# Binder variants against a DUF2071 domain-containing protein

The target is a DUF2071 domain-containing protein from Actinomycetota.

Target sequence: MTATPGPSDTGSGEGSPLAGYPVTPPPLPGPVAFDQRWRELTFVHWPVRPESVEHLYPPGTRPDVFADGMTYVALVPFVMSSTKIGTALPLRYFGSFLETNIRLYSVDDAGRHGVLFRSLETARLAVVPVTRIGLGVPYTWAKMRMTRSDEQITYDSVRRWPRRGLRSLLTITIGDVVQPTALEIWLTARWGAHTRKAGRTWWLPNEHGPWPLQAAEIVELHDELLDASGVQPAGDRLRPLFSPGVRTRFGRPCLVQ

Starting minibinder: FPRPRDGSSIILEWEQDGDRPPIVLTITGSNSRLSDDEIEWYRDYYDVDVERDDDDYVLEQRR

The predicted pose of the binder on its target:
Amino acid sequence: MTATPGPSDTGSGEGSPLAGYPVTPPPLPGPVAFDQRWRELTFVHWPVRPESVEHLYPPGTRPDVFADGMTYVALVPFVMSSTKIGTALPLRYFGSFLETNIRLYSVDDAGRHGVLFRSLETARLAVVPVTRIGLGVPYTWAKMRMTRSDEQITYDSVRRWPRRGLRSLLTITIGDVVQPTALEIWLTARWGAHTRKAGRTWWLPNEHGPWPLQAAEIVELHDELLDASGVQPAGDRLRPLFSPGVRTRFGRPCLVQ
Amino acid sequence: FPRPRDGSSIILEWEQDGDRPPIVLTITGSNSRLSDDEIEWYRDYYDVDVERDDDDYVLEQRR
Repeated sequence: MTATPGPSDTGSGEGSPLAGYPVTPPPLPGPVAFDQRWRELTFVHWPVRPESVEHLYPPGTRPDVFADGMTYVALVPFVMSSTKIGTALPLRYFGSFLETNIRLYSVDDAGRHGVLFRSLETARLAVVPVTRIGLGVPYTWAKMRMTRSDEQITYDSVRRWPRRGLRSLLTITIGDVVQPTALEIWLTARWGAHTRKAGRTWWLPNEHGPWPLQAAEIVELHDELLDASGVQPAGDRLRPLFSPGVRTRFGRPCLVQ
Repeated sequence: FPRPRDGSSIILEWEQDGDRPPIVLTITGSNSRLSDDEIEWYRDYYDVDVERDDDDYVLEQRR
């Protein structure tokens, strides 16, 4: 059973694999809850068979499936910066940190296309319980490091809790500006997250402008987070993409069920 | 990320191990000073204060 299309943006062109997909963000509901910047961000994606991950999705959601019959998992290291409560209360230390996340792609019964986080590494210990309790977002505690030299970035994390010792190491070289494919738009134009909190499934909506995207080449990749998240790739990774970043704002969460 | 100038390279290192270690910028080459515009770029981009420490810059997160 497919979800009935909602009032979402349908700016996709006729006949494209993105027909009916919201390539621009819908208006945020309610006042801005968070305002933050995601910077120096790398996307690494693998195809995944939808049936292999269906058990990971909270009630009211399911794997989002692209025209190729596959869903996807991503490893996404970046710099989170300048987090504010609302638009005015800066969190400083606790709102600026290195993050590495593992995310799946989700759609709910209202036809909202988003992400389902499996883990979000941070060195900020207090972020872990606050976001888990407050938003149902599964932050994990880790030692985090980033080094950038000209066009080369290394992201390195070592998990402290839960499951001490899980490592994620990624080194890329940054290349030329690229235009995204239809699949890459579908993977990056995501306007919210699905979470599970207090026995309920929630939608946390966000908005940002188009990603400025550049090619990336992997120099080195050693990642234990993907397997620890219960996800097995079903094929070769896609080309990695780099972005200098976007400013994003989150609106009022709403129930899915 | 500001481009190298006069053949200089900028290396940024950020380590987070439960504490508040500074971000360290190491500039190699003939011109080791950041311009006022470059300092402002780092301040805005990383949400930090920028101070010179010997031949390096130390970028400290704001309290």

All structures and effects on binding here are computed predictions, not measurements.

## E15Y and Q61R

Binder E15, on the first strand, grazes target K143 to R145, while binder Q61 hydrogen-bonds to target R124 and the S96 backbone. Our model estimates that E15Y with Q61R greatly diminishes binding, so the starting design stays. No reliable pose emerges. Arginine near target R124 may be repelled, though either change could be responsible.

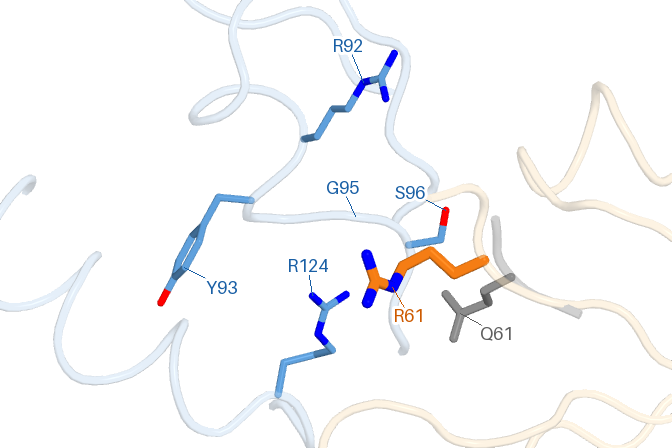
Q61R near target R92, Y93, S96 and R124, with the old side chain gray, the new one orange and target residues blue. Only one of the repeated predictions is pictured each time, with dashes for its possible hydrogen bonds; some don't hold up in repeat predictions, and the text doesn't count them.

## L12G

Binder L12, also on the first strand, pairs its backbone with target R148. L12G brings a large predicted affinity loss and is dropped. The binder has no convincing placement. Glycine can make the same backbone bond, so its flexibility probably unsettles the strand.

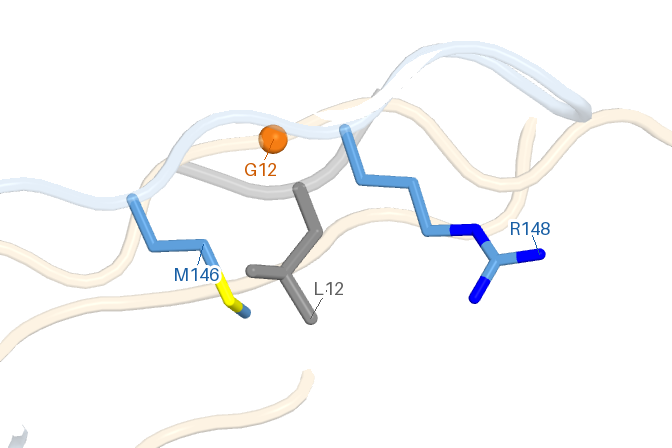
L12G beside target M146 and R148.

## R63Y

The binder's terminal R63 only brushes target R92. The model says R63Y strengthens the interface, and it is carried forward. Tyrosine also just brushes R92, but binder R62 gains a backbone hydrogen bond with target Y93. Removing a positive charge near R92 may let the tail settle.

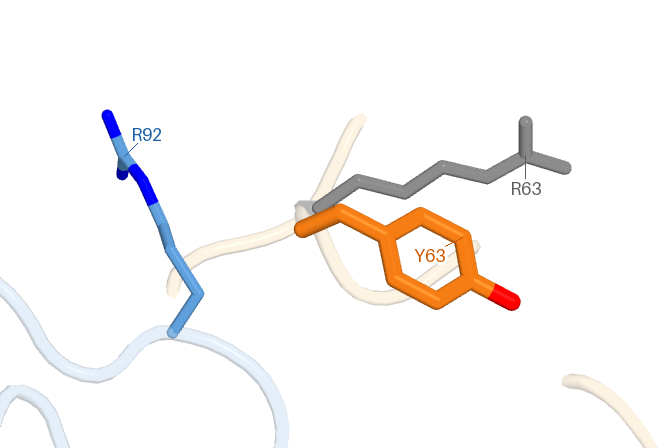
R63Y beside target R92.

## R20L, Y45G and D47L

Binder R20 rests against target Y93, helical Y45 against target R39 and E40, and D47 forms a salt bridge with target R92. With R20L, Y45G and D47L, the binder is expected to grip far more loosely than the best design so far, which stands. The pose becomes uncertain. Glycine in the helix and the missing carboxylate are both plausible causes.

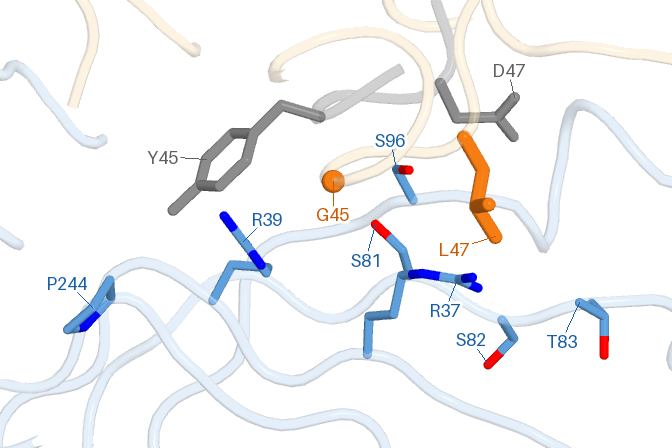
Y45G and D47L among target R39, S81, S82, S96 and P244.

## R62L

Binder R62 lies against target R92, despite their like charges, and bonds to the target Y93 backbone. R62L should make binding much weaker in the model, and is discarded. Leucine finds no lasting contact, and binder D47 and Q61 lose their hold on target R92 and Y93, respectively. Arginine apparently positions the tail well enough to outweigh any repulsion.

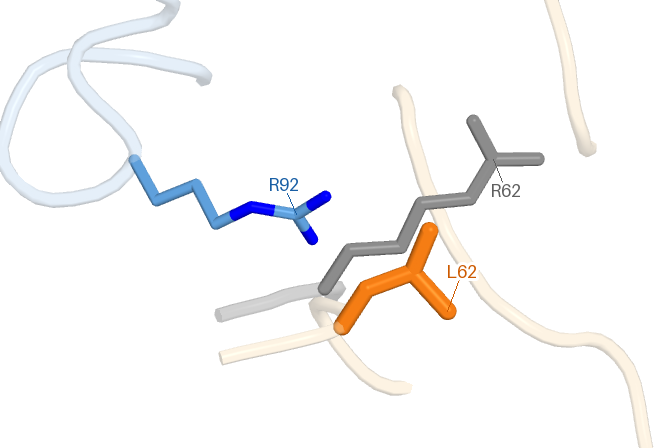
R62L beside target R92.

## I10Q and D17S

Binder I10 pairs its backbone with target D150, and loop residue D17 forms salt bridges with target K143 and R160. We estimate from the model that I10Q with D17S diminishes binding, so neither is kept. Glutamine loses the backbone pairing, and serine reaches both basic residues without balancing their charge. Either loss could matter.

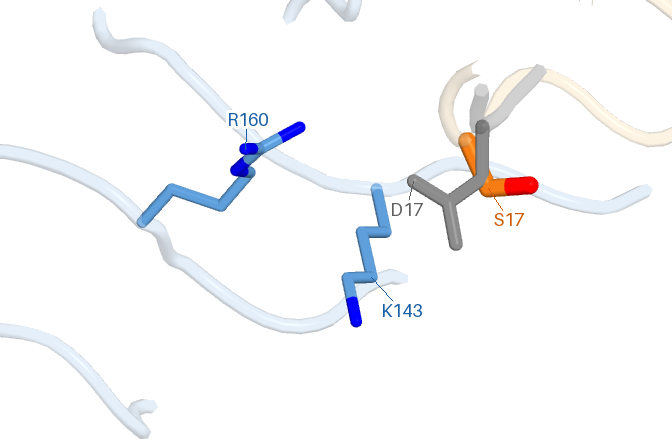
D17S with target K143 and R160.

## I11H and R20D

Binder I11 skims target T147 to S149, while R20, in a binder loop, leans on target Y93. I11H with R20D gives about equal predicted affinity, and the best design so far is retained. Histidine hydrogen-bonds to target S149, and aspartate forms a salt bridge with target R124. Lost packing elsewhere, on target M144 and Y93, may cancel these gains.

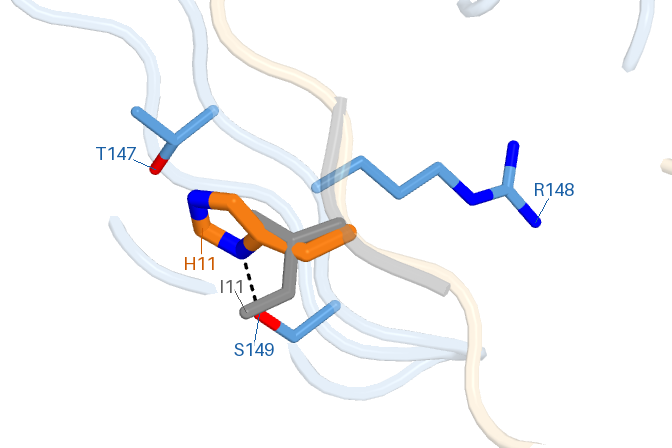
I11H alongside target T147, R148 and S149.

## I10H and Y45H

Binder I10 has its backbone bond to target D150, and Y45 sits against target R39 and E40. According to the model, I10H with Y45H strengthens the interface, and both are adopted. H45 keeps that packing and hydrogen-bonds to both residues, which likely suits this charged patch. H10 loses the backbone bond, but binder F1 and R3 now lie against target D150, so either change may contribute.

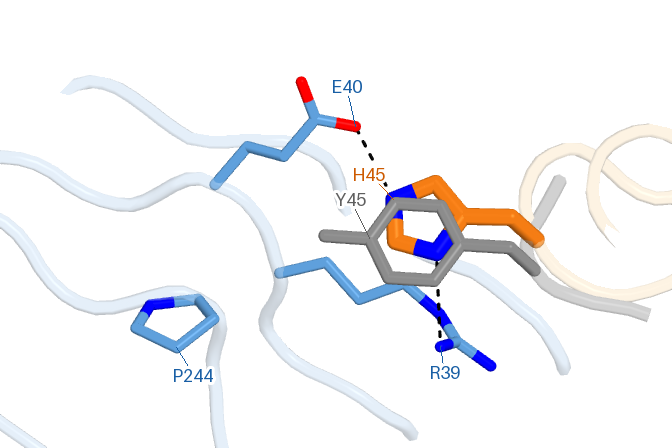
Y45H with target R39, E40 and P244.

## Y63Q

In the best design so far, binder Y63 rests on target Y93. Once Y63Q is made, the predicted grip is about as tight, and tyrosine stays. Glutamine merely grazes target R92, while binder S9 and H45 gain hydrogen bonds to target D150 and S81, respectively. The terminal ring seems dispensable.

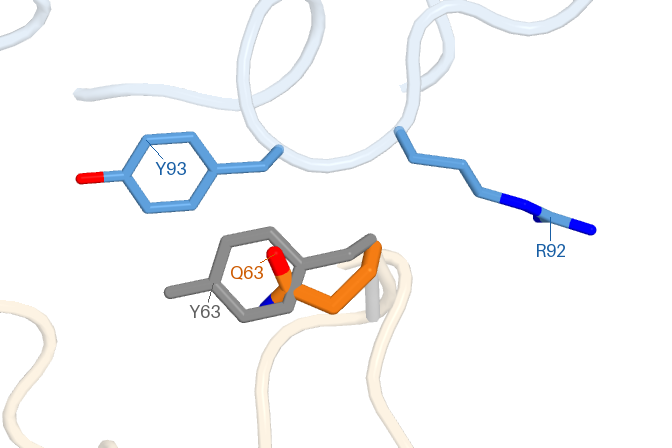
Y63Q near target R92 and Y93.

## S9R, E13V and V24I

Binder strand residues S9 and V24 have no persistent target contact, and E13 only skims target M146 and T147. Adding S9R, E13V and V24I is expected to tighten binding, and all three are carried forward. R9 hydrogen-bonds to target S149 and forms a salt bridge with D150, while V13 makes scant contact and I24 nothing steady. The new charge pair is the likeliest explanation, though it is not tested alone.

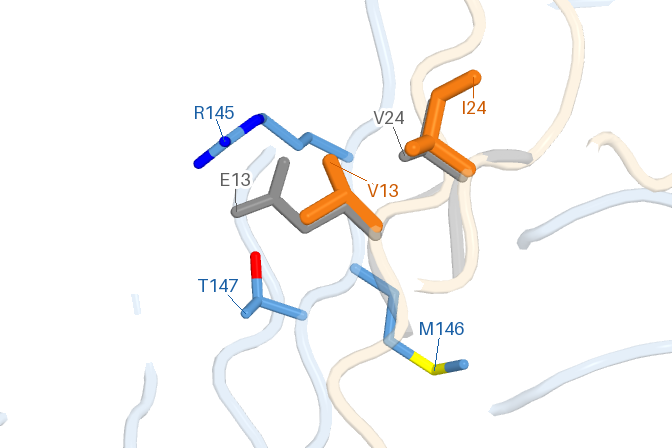
E13V and V24I, shown with target R145, M146 and T147.

## I11T, Q61N and Y63R

Binder I11 brushes target R148 and S149, and binder Q61 and Y63 both lie against target Y93. Our model estimates reduced binding for I11T, Q61N and Y63R together, so they are set aside. T11 hydrogen-bonds to target S149 and N61 to the target S96 backbone, while R63 hardly reaches target R92. These gains probably cannot repay the lost packing on Y93 and binder D47's lost bonds to target R92 and S96.

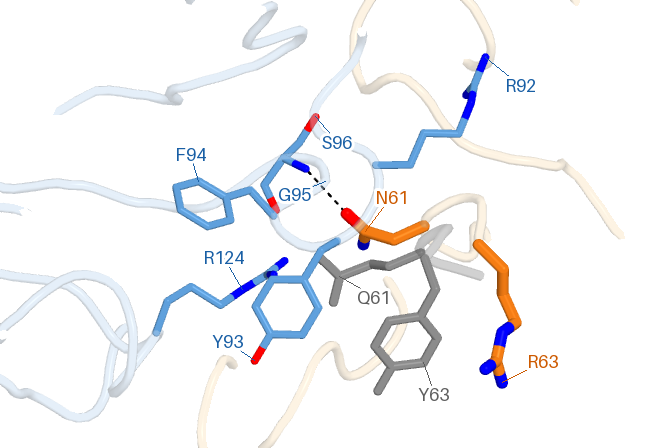
Q61N and Y63R near target R92, Y93, S96 and R124.

## I11T and Q61N

This variant changes the lightly engaged binder I11 and takes Q61 from its place on target Y93, leaving binder Y63 alone. I11T with Q61N yields a predicted affinity loss and is not kept. T11 again bonds to target S149, but N61 makes little contact, and the binder loses D47's salt bridge and R62's backbone bond. The shorter asparagine may disturb the tail even with tyrosine at its end.

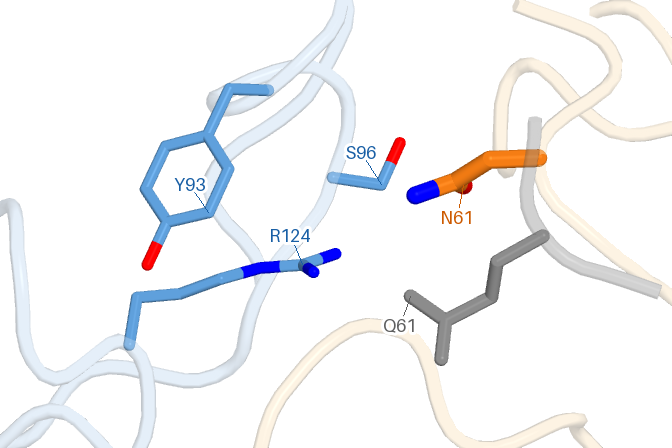
Q61N with target Y93, S96 and R124.

## H10Q, D44E and Y46Q

Binder H10 and D44 touch the target only lightly, whereas Y46, on the helix, hydrogen-bonds to target E40 and nestles against V79 and M146. The model says H10Q, D44E and Y46Q severely weaken the interface, and they are rejected. There is no dependable pose to inspect. Losing the ring from a partly hydrophobic surface is the main suspect, though the other changes may contribute.

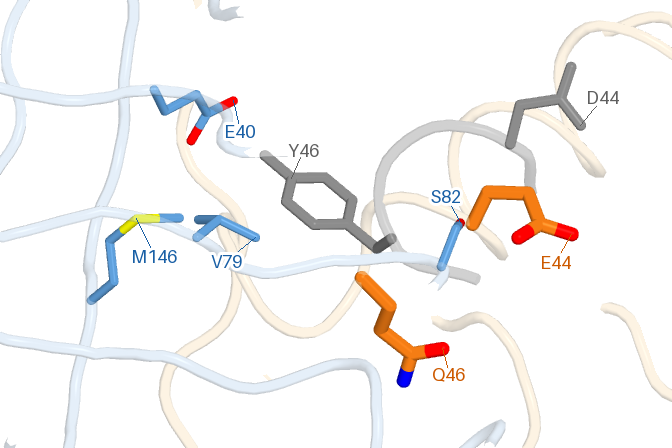
Y46Q and D44E laid onto the earlier design's pose, with target E40, V79, S82 and M146.

## V13H, H45Y and D47L

Binder V13 skims target R145 to T147, H45 bonds to target R39, E40 and S81, and D47 engages target R92 and S96. With V13H, H45Y and D47L, the modelled grip is looser than that of the best design so far, which stays. H13 remains peripheral, Y45 packs without histidine's side-chain hydrogen bonds, and L47 only grazes target S81 and S82. The lost polar contacts likely explain the decline.

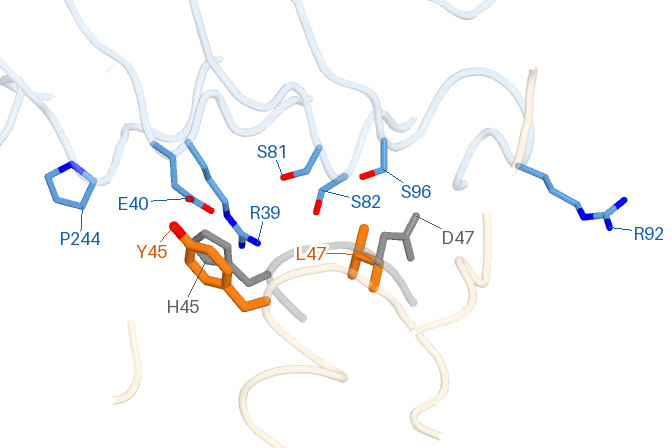
H45Y and D47L among target R39, E40, S81, R92 and S96.

## R20E, D53A and Q61N

Binder R20 and Q61 both lean on target Y93, while D53, on the binder's third strand, has no stable target contact. Adding R20E, D53A and Q61N is predicted to make binding far weaker, so none is retained. The binder cannot be placed with confidence. Changing two partners of Y93 together may be too costly, but no contacts are available to confirm this.

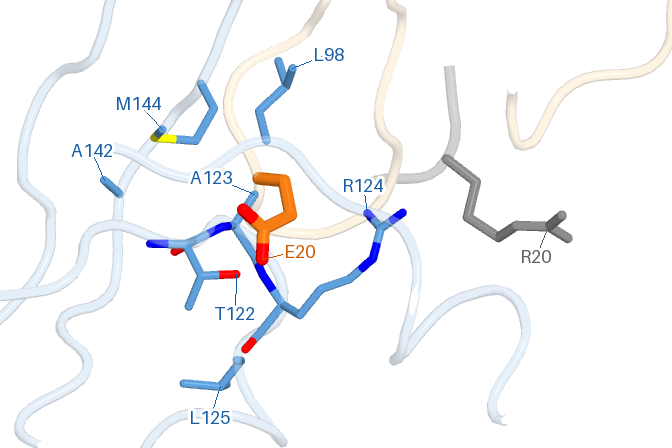
R20E laid onto the earlier design's pose, near target L98, A123, R124 and M144.

## P4R and Q61N

Binder P4 sits in a loop without lasting target contact, and Q61 rests on target Y93. Our model estimates that P4R with Q61N diminishes binding, and the pair is dropped. R4 finds no steady partner, N61 leaves Y93, and binder D47 loses its bonds to target R92 and S96. Every variant containing Q61N fares worse, which implicates it, although it never appears alone.

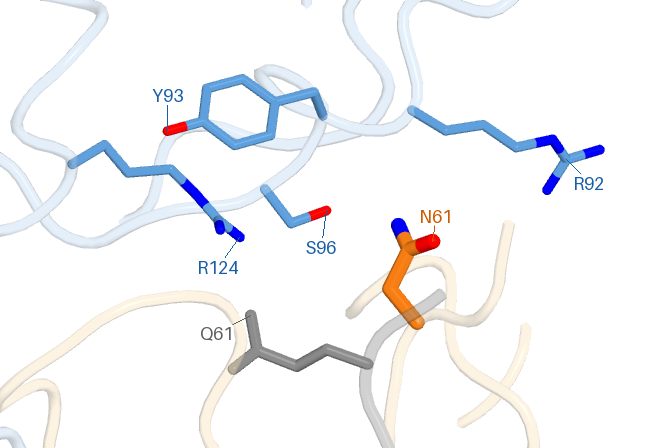
Q61N beside target R92, Y93, S96 and R124.

## What the predictions favor

The overall best design carries S9R, I10H, E13V, V24I, Y45H and R63Y. It is predicted to bind far better than the start, with a confidently modelled interface.

Final sequence: FPRPRDGSRHILVWEQDGDRPPIILTITGSNSRLSDDEIEWYRDHYDVDVERDDDDYVLEQRY

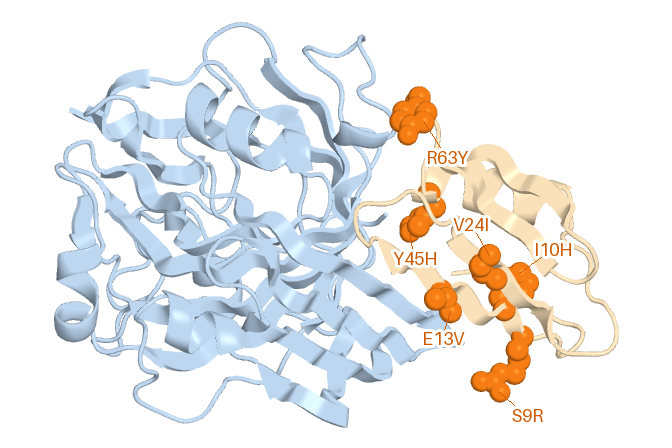
The whole final complex, with the target pale blue, the binder pale orange and side chains that differ from the start as orange spheres.

The predictions favor a binder strand whose L12, W14 and Q16 pair backbones with target R148, M146 and M144. Binder W14 and Q16 also cover target F97 and L98, though neither is varied. Complementary charges accompany this strand: binder R9 meets target D150, E15 meets target R145, and D17 meets target R160.

Around the binder's helix, the preferred combination is a hydrogen-bonding histidine at 45 for target R39 and E40, tyrosine at 46 for target E40, V79 and M146, and a carboxylate at 47 for target R92 and S96. Binder R20, Q61 and R62 gather around target Y93, while position 63 accepts tyrosine or glutamine and appears less suited to arginine.

The clearest things to avoid in the binder are glycine at 12 and leucine at 62, each very damaging alone in the model. Combined changes also argue, less directly, against shortening Q61, removing the ring at 46, or neutralizing D17 or D47.